Q: The target is cytidine deaminase from Gammaproteobacteria: MTVEEQQLIDAAKNVRHNAHAPYSGYTVGAALIDHTGTLHTGCNVENAAFPEGTCAEANAIGSMVAAGGKRIVAIAAVGGTDDIEACTPCGGCRQSILEFADDDTRIILIGEGNQIDSYSIDELLPAAFRLK

The starting antibody Fv, numbered sequentially along each chain, is: VH: QVQLVQSGAEVKKPGSSVKVSCKASGWTSNQLSMHWVRQAPGQGLEWMGIIFFVTNKAYYNQRFKGRVTITADESTSTAYMELSSLRSEDTAVYYCARTMLSNSGFAYWGQGTLVTVSS VL: DIVMTQTPLSLSVTPGQPASISCRSSQSLRYFKRNSLLHWYLQKPGQSPQLLIYKGSKRASGVPDRFSGSGSGTDFTLKISRVEAEDVGVYYCMQTTDHTITFGQGTKLEIK

Modelled complex:
Amino acid sequence: MTVEEQQLIDAAKNVRHNAHAPYSGYTVGAALIDHTGTLHTGCNVENAAFPEGTCAEANAIGSMVAAGGKRIVAIAAVGGTDDIEACTPCGGCRQSILEFADDDTRIILIGEGNQIDSYSIDELLPAAFRLK
Amino acid sequence: QVQLVQSGAEVKKPGSSVKVSCKASGWTSNQLSMHWVRQAPGQGLEWMGIIFFVTNKAYYNQRFKGRVTITADESTSTAYMELSSLRSEDTAVYYCARTMLSNSGFAYWGQGTLVTVSS
Amino acid sequence: DIVMTQTPLSLSVTPGQPASISCRSSQSLRYFKRNSLLHWYLQKPGQSPQLLIYKGSKRASGVPDRFSGSGSGTDFTLKISRVEAEDVGVYYCMQTTDHTITFGQGTKLEIK
């Protein structure tokens, strides 16, 4: 894990504490660096009308776009109930990341055994079955 | 043109502290990071740590964590490295450095600051 | 920490001849998309280090094409196809795969 990846993971862990997840108890934090080097964070926001809930990655991207960011250089996500668990972007969040990604965009995830790895967007498409 | 400019040379007594500054200019964003590297006379390069300006969070080579403090002032695009409890072995040239892209090596280096620790 | 070992520590080369410097890491430096987070620097006498090669094989801006980097995993090589007088200095490898960044001990290149 590089020091830049460490920064993103730490930021994602920190923002995860602010998540609104009263229905599932599953909290997610996300942190990204945009093309200007600016850090953006987001956490999941559940809703009693479940379709109105928003994921951490989409909220971090929303913060990026609102601040004028145009491309994701790297994004990390961490999730779990009590402890950090293996976490993968859902199909909707993967599509949101893809909209602002290029071939060099890094997606930083915590897998089984708390292994931290970086993936390209292309790797996540075929790797989704392996990350669940 | 991007540039990293460091504070001038210092002579210090053992047991004291030194604080070296590094001002970044010419970048369009001040939201980057700054590394610190030192080089004792006739010796190799040794990484000390990094600060990320946006979070103001530093990460250290564990060898120095008890004695080094790296800080930043985003408004002036200036990073600082403070080394305490100086010993003669801390006599070195201290560099700031910055990457051009994440994980791409240190493309930009300051001119170096000689810190001499002698009684 | 990842230990970086350079060989040779000193090299004396006739101008116009090739030179090769080896860097070996105690752990793999592989990163995603087959990148290796291994970088090479030249420090000319009295100067700050300058980046030559990043991510194993990519030349930094303004670096002549006589410099090339190769290798993967734990074994890396910097090659100079024809050494020139301006190439004198100390060459360092550096890894950024770990939370503690480390350098090789340096290889001094001199002209015969």
């Amino acid at each position: 894990m590089t020091v830049e990846e460490q920064q993103l993971i730490d930021a994602a862990k920190n923002v995860r504490h602010n998540a609104h997840a009263p229905y599932s108890g599953y909290t997610v934090g996300a942190a990204l660096i945009d093309h200007t080097g600016t850090l953006h964070t987001g956490c999941n926001v559940e809703n009693a009308a479940f379709p109105e809930g928003t994921c951490a990655e989409a909220n971090a991207i929303g913060s990026m776009v609102a601040a004028g960011g145009k491309r994701i250089v790297a994004i990390a996500a961490v999730g779990g109930t009590d402890d950090i668990e293996a976490c993968t972007p859902c199909g909707g969040c993967r599509q949101s990341i893809l909209e602002f990604a290029d071939d060099d965009t890094r997606i930083i995830l915590i897998g089984e055994g708390n292994q931290i790895d970086s993936y390209s967007i292309d790797e996540l498409l075929p790797a989704a079955f392996r990350l669940k | 043109q991007v540039q990293l400019v460091q504070s001038g040379a210092e002579v210090k007594k053992p047991g004291s502290s030194v604080k070296v500054s590094c001002k970044a200019s010419g970048w369009t964003s001040n939201q980057l990071s700054m590394h610190w590297v030192r080089q004792a006379p006739g010796q190799g390069l040794e990484w000390m740590g990094i600060i990320f300006f946006v979070t103001n969070k530093a990460y250290y080579n564990q060898r120095f964590k008890g004695r080094v403090t790296i800080t930043a002032d985003e408004s002036t695009s200036t990073a600082y490295m403070e080394l305490s409890s100086l010993r003669s072995e801390d006599t070195a040239v201290y560099y700031c450095a910055r990457t051009m892209l994440s994980n791409s090596g240190f493309a930009y280096w300051g001119q170096g600051t000689l810190v001499t620790v002698s009684s | 920490d990842i230990v970086m070992t350079q060989t040779p520590l000193s090299l004396s080369v006739t101008p116009g001849q090739p030179a090769s410097i080896s860097c070996r890491s105690s752990q793999s430096l592989r990163y995603f998309k087959r990148n290796s987070l291994l970088h090479w620097y030249l420090q000319k006498p009295g100067q700050s280090p300058q980046l030559l090669i990043y991510k194993g094989s990519k030349r930094a801006s303004g670096v002549p094409d006589r410099f090339s980097g190769s290798g993967s995993g734990t074994d890396f090589t910097l090659k100079i196809s024809r050494v020139e007088a301006e190439d004198v200095g100390v060459y360092y490898c550096m890894q950024t795969t770990d939370h503690t960044i480390t350098f090789g001990q340096g290889t001094k290149l001199e002209i015969k």

A: All structures and binding outcomes here are predictions, with no affinity measurements behind them.

Q: What does heavy Ser102→Leu do?

A: It gives a large predicted gain, and this mutant becomes the reference for further swaps. Serine hydrogen-bonds to target Arg106, whereas leucine rests against target Glu4 and Val73. Heavy His35 and Thr99 also gain hydrogen bonds to target Glu4. Nonpolar packing seems worth more here than the original polar contact.

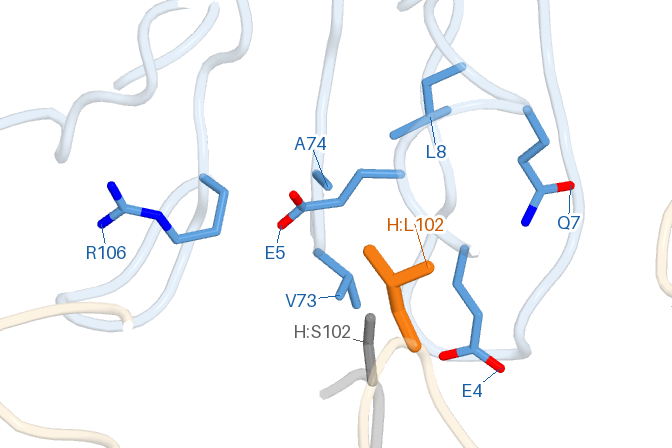
Heavy Ser102→Leu, with the old side chain gray, the new one orange, and target residues including Glu4, Val73 and Arg106 blue. Here and below, any dashes link polar atoms that lie close in one sampled model; the text follows the consensus of the predictions, so the two can differ.

Q: How about heavy Ile50→Gly + light Asp98→Asn?

A: The pair scores far below the reference and is dropped. Heavy Ile50 packs against target Val3; with glycine that contact disappears, and light Ile101 loses the same valine. Light 98 only grazes the target either way, so the heavy swap is the likelier cause, though it isn't isolated.

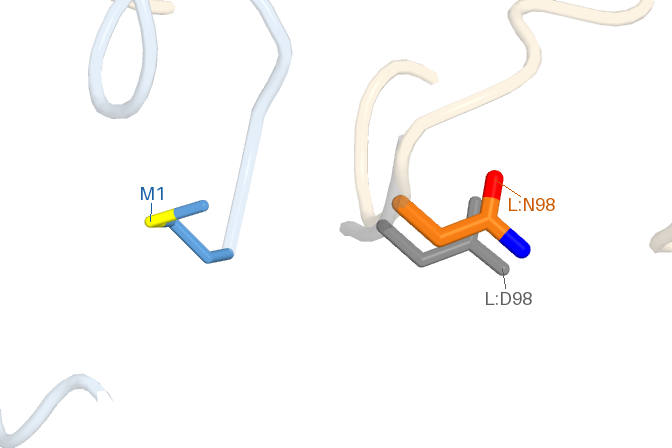
Light Asp98→Asn beside target Met1.

Q: And heavy Asn103→Gly?

A: It is predicted to be severely damaging, so asparagine stays. Heavy Asn103 packs against target Thr2, hydrogen-bonds to Thr2 and Glu5, and makes a backbone hydrogen bond with Glu4. Glycine merely brushes target Glu4, which also loses its bond to heavy His35. The asparagine probably anchors CDR-H3 at the start of the target's first helix.

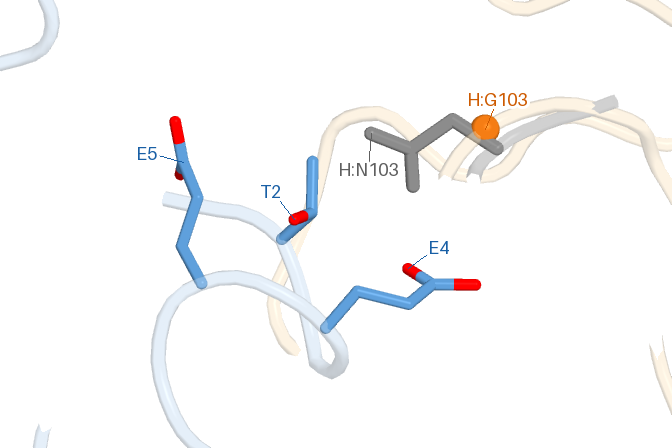
Heavy Asn103→Gly with target Thr2, Glu4 and Glu5.

Q: What comes of heavy Phe52→Asn + light Phe32→Pro?

A: This mutant scores far above the reference and replaces it. Heavy 52 trades packing against target Glu4 and Gln7 for hydrogen bonds to Gln7's side chain and backbone, a role suited to an amide. Light 32 keeps target Arg106 but leaves Ser120. Heavy Ser29 gains a hydrogen bond to target Thr38, while heavy Lys57 loses its salt bridge to target Asp10. The new bonds may explain the gain, but neither swap can be credited alone.

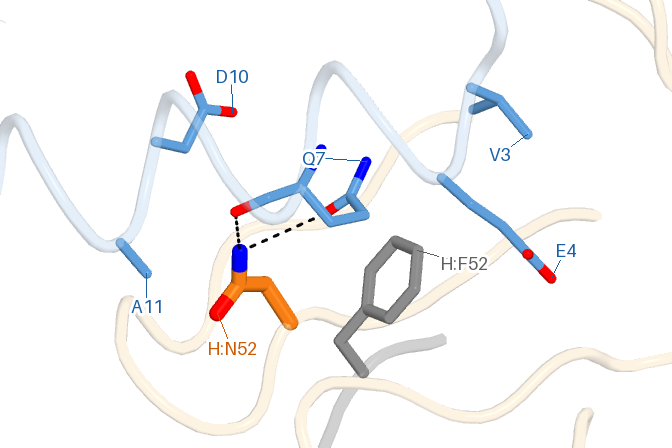
Heavy Phe52→Asn near target Glu4, Gln7 and Asp10.

Q: What happens with heavy Tyr59→Gln?

A: It is predicted to be neutral, and the reference stands. The ring lies along target Val3, Gln6 and Gln7; glutamine instead hydrogen-bonds to Gln7, apparently an even trade.

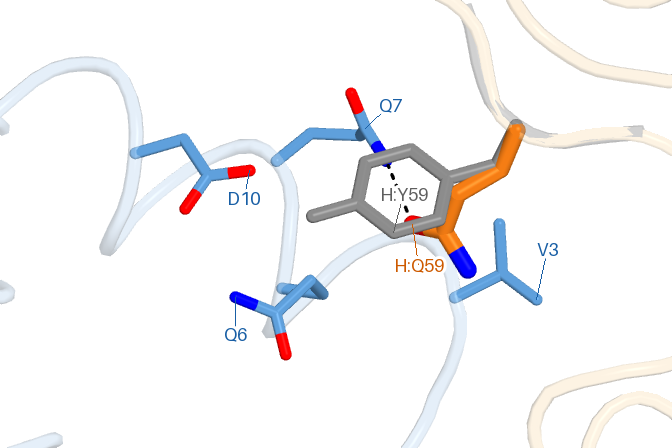
Heavy Tyr59→Gln with target Val3, Gln6, Gln7 and Asp10.

Q: How does heavy Thr55→Val + Leu102→Ile + Asn103→Gly fare?

A: It is a predicted loss and isn't kept. Heavy 55 still touches target Asp10 and Asn14, while heavy 102 shifts from target Glu4 and Glu5 to Leu8 and Ile33. Glycine again removes the bonds to target Thr2 and Glu5, and its result alone makes it the main suspect.

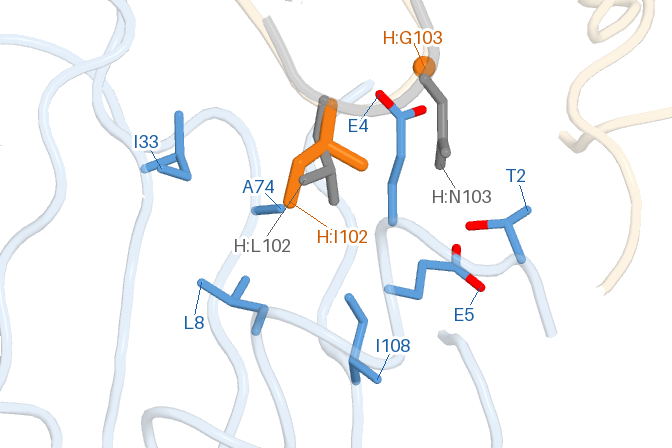
Heavy Leu102→Ile + Asn103→Gly near target Thr2, Glu5, Leu8 and Ile33.

Q: And heavy Leu32→Ile + Arg98→Asn + Thr99→Tyr?

A: The set is predicted to be strongly deleterious and is discarded. Heavy 32 retains target Gln7, Leu8, Ile33 and Leu39, and heavy 99 retains target Glu4. Heavy 98 loses a faint touch on target Gly37, and heavy Leu102 leaves target Glu5. These small changes don't explain so large a drop.

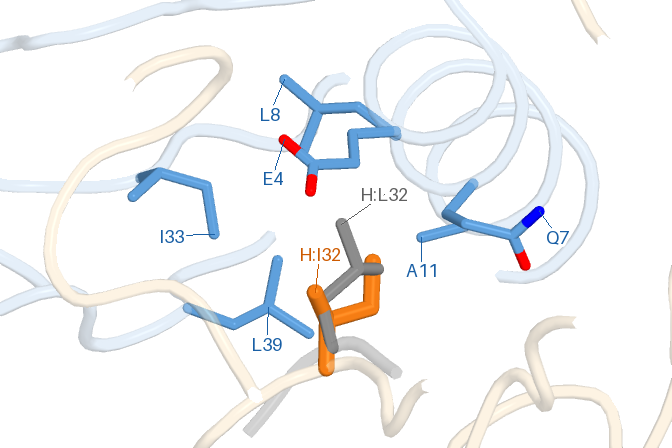
Heavy Leu32→Ile among target Gln7, Leu8, Ile33 and Leu39.

Q: What about heavy Val54→Gly + Thr55→Val + Asn103→Gly?

A: It scores below the reference, which stays. Heavy 54 gives up its packing against target Ala11 and Asn14, heavy 55 keeps its partners, and heavy 103 retains only the backbone bond with target Glu4. Both glycines remove contacts and may loosen their loops, though heavy Asn103→Gly could account for the loss by itself.

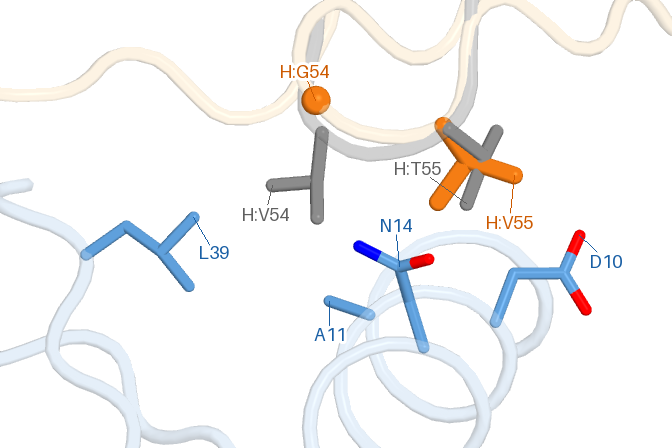
Heavy Val54→Gly + Thr55→Val near target Asp10, Ala11 and Asn14.

Q: Where does heavy Val54→Thr + Tyr59→Phe + Leu102→Asp land?

A: It brings a large predicted loss and is set aside. Aspartate puts a negative charge beside target Glu4, where leucine offers nonpolar packing, so repulsion is a plausible cause. Heavy 59 also loses most of its contact and may contribute. Heavy Thr54 keeps target Ala11 and makes a backbone hydrogen bond with Asn14.

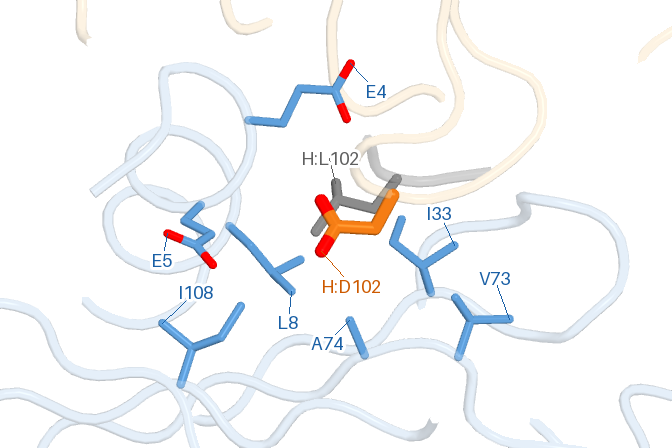
Heavy Leu102→Asp near target Glu4, Glu5 and Ala74.

Q: How about heavy Ser104→Tyr + light Pro32→Trp + light Ile101→Trp?

A: The trio is predicted to be tolerated, with no gain to carry forward. Light Trp32 reaches beyond target Arg106 to Asp103 and Asp104, and light Trp101 adds target Glu4 to Val3. Heavy Tyr104 finds no lasting partner, and heavy Ser29 lets go of target Thr38. The added bulk seems to fit without paying off overall.

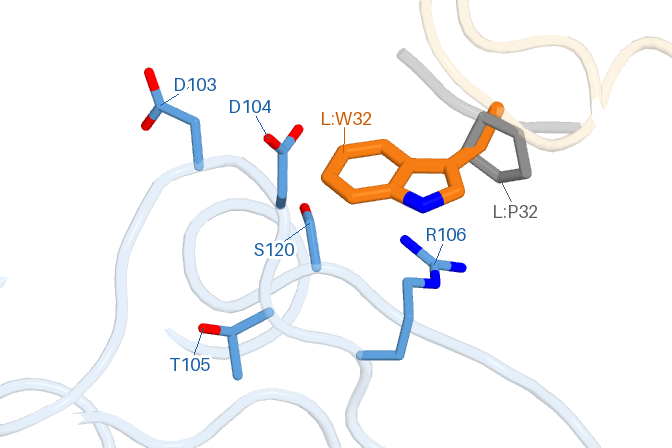
Light Pro32→Trp with target Asp103, Asp104 and Arg106.

Q: What follows from heavy Val54→Tyr + heavy Leu102→Asn + light Lys58→Met?

A: The mutant is predicted to be damaging, leaving the reference unchanged. Heavy Tyr54 adds packing against target Leu39 and Thr41 and a hydrogen bond to the latter, while light 58 loses a marginal contact with target Asp104. Heavy Asn102 sits against target Glu4 and Ala74. Replacing leucine with a polar group may cost more than tyrosine adds.

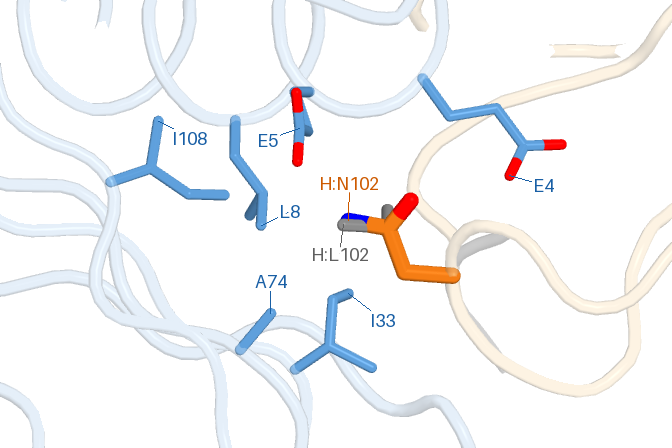
Heavy Leu102→Asn near target Glu4, Leu8 and Ala74.

Q: And heavy Leu101→Lys + Leu102→Phe?

A: It scores about level with the reference and isn't adopted. Phenylalanine keeps target Glu4 and Glu5 and reaches the nonpolar Leu8, Ala74 and Ile108. Lysine loosens heavy 101's hold on target His35 and Val73, and heavy Asn103 loses its bond to target Glu5. These effects may cancel.

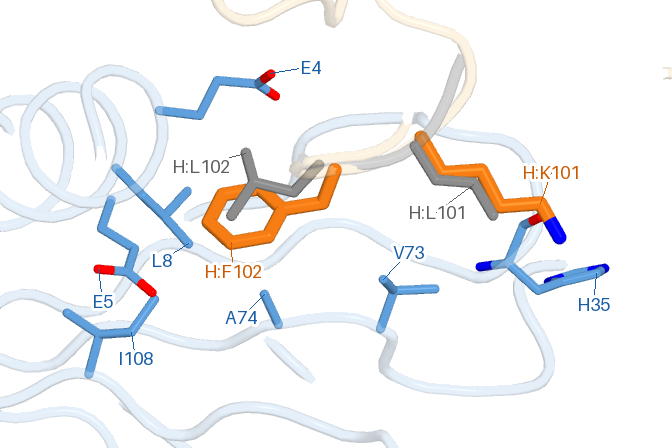
Heavy Leu101→Lys + Leu102→Phe with target Leu8, His35, Val73 and Ile108.

Q: What does heavy Leu32→Val + heavy Asn103→Val + light Thr97→Asn give?

A: A large predicted loss, so it is dropped. The mutant can't be placed reliably on the target, leaving its contacts unknown. In the reference, light Thr97 only skims target Met1 and Thr2, so shortening the well-packed heavy Leu32 and removing heavy Asn103's amide are likelier causes.

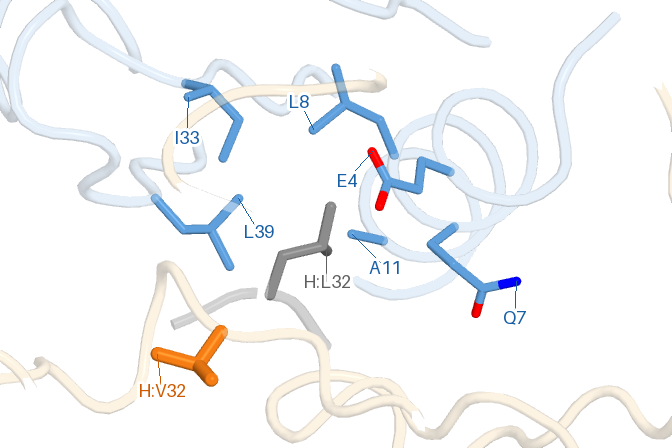
Heavy Leu32→Val laid onto the reference pose, near target Gln7, Leu8, Ile33 and Leu39.

Q: How does heavy Met100→Arg + light Pro32→Thr + light Arg34→Ser do?

A: It is predicted to be advantageous and becomes the reference. Heavy 100 stays peripheral, now brushing target His35 and Thr36 as well as Gly37. Light 32 keeps target Arg106, and light Ser34 just reaches target Asp104. Elsewhere, heavy Thr99 regains its bond to target Glu4 and heavy Leu102 adds target Ala74, while heavy Asn103 loses its bond to target Glu5. The contacts don't single out a cause.

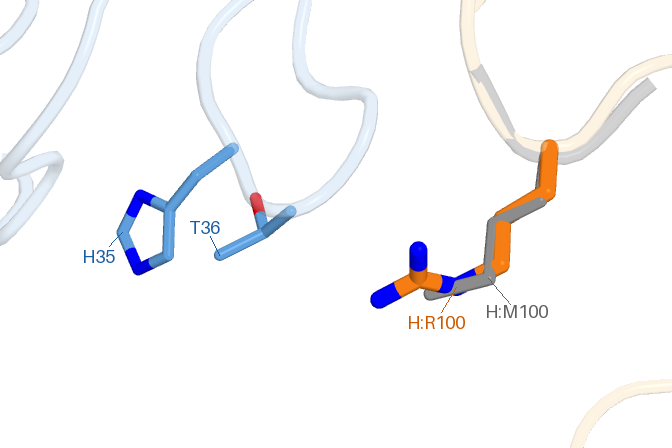
Heavy Met100→Arg beside target His35 and Thr36.

Q: What about heavy Asn30→Thr + heavy Tyr59→Phe + light Asp98→Gly?

A: The combination is predicted to be neutral, so the reference holds. Heavy 30 keeps its backbone bond to target Leu39 and adds packing there. Heavy 59 trades target Gln6, Gln7 and a hydrogen bond to Asp10 for Val3, while light 98 loses its backbone bond to that valine. New packing may offset the lost bonds.

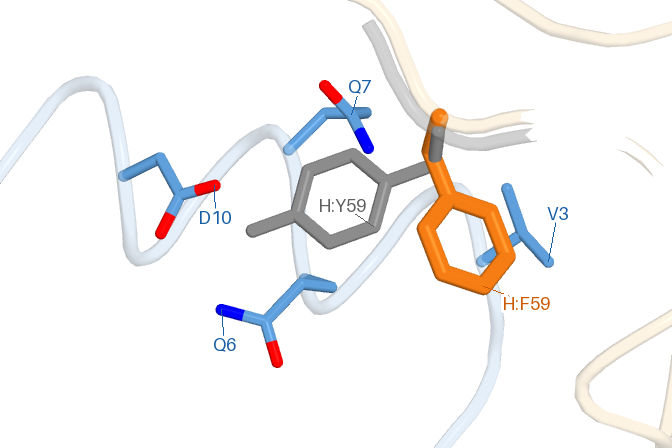
Heavy Tyr59→Phe with target Val3, Gln6, Gln7 and Asp10.

Q: Which design comes out best overall?

A: The one carrying heavy Phe52→Asn + Met100→Arg + Ser102→Leu and light Phe32→Thr + Arg34→Ser. It scores far above the start, and its interface is confidently predicted: VH: QVQLVQSGAEVKKPGSSVKVSCKASGWTSNQLSMHWVRQAPGQGLEWMGIINFVTNKAYYNQRFKGRVTITADESTSTAYMELSSLRSEDTAVYYCARTRLLNSGFAYWGQGTLVTVSS VL: DIVMTQTPLSLSVTPGQPASISCRSSQSLRYTKSNSLLHWYLQKPGQSPQLLIYKGSKRASGVPDRFSGSGSGTDFTLKISRVEAEDVGVYYCMQTTDHTITFGQGTKLEIK

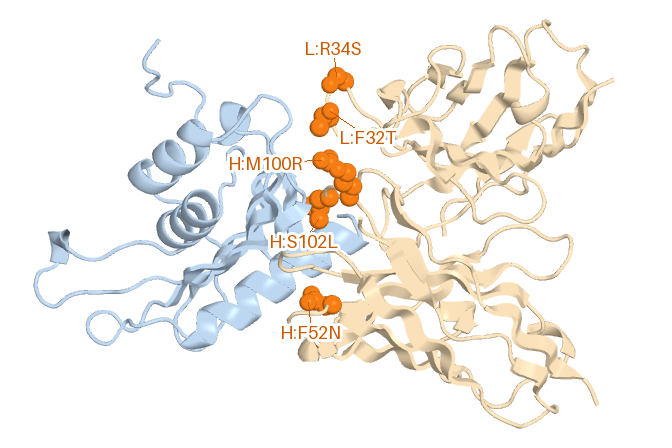
The whole complex, with the target pale blue, the binder pale orange, and side chains that differ from the start as orange spheres.

Q: What does this target want from a binder?

A: The predictions favor a grip around its N-terminal helix. The clearest preferences are a hydrophobic side chain such as leucine at heavy 102, against target Glu4, Glu5 and Ala74, and asparagine at heavy 103, bonded to target Thr2. Combined swaps also point to an amide at heavy 52 for target Gln7, leucine at heavy 32 and isoleucine at heavy 50. Heavy His35, heavy Thr99 and light Tyr31 supply hydrogen bonds to the two target glutamates, while heavy 59 and light 32 appear to accept varied side chains.

The predictions disfavor glycine at heavy 103 and, less directly, aspartate or asparagine at heavy 102 and trimming the nonpolar side chains at heavy 32 and 50.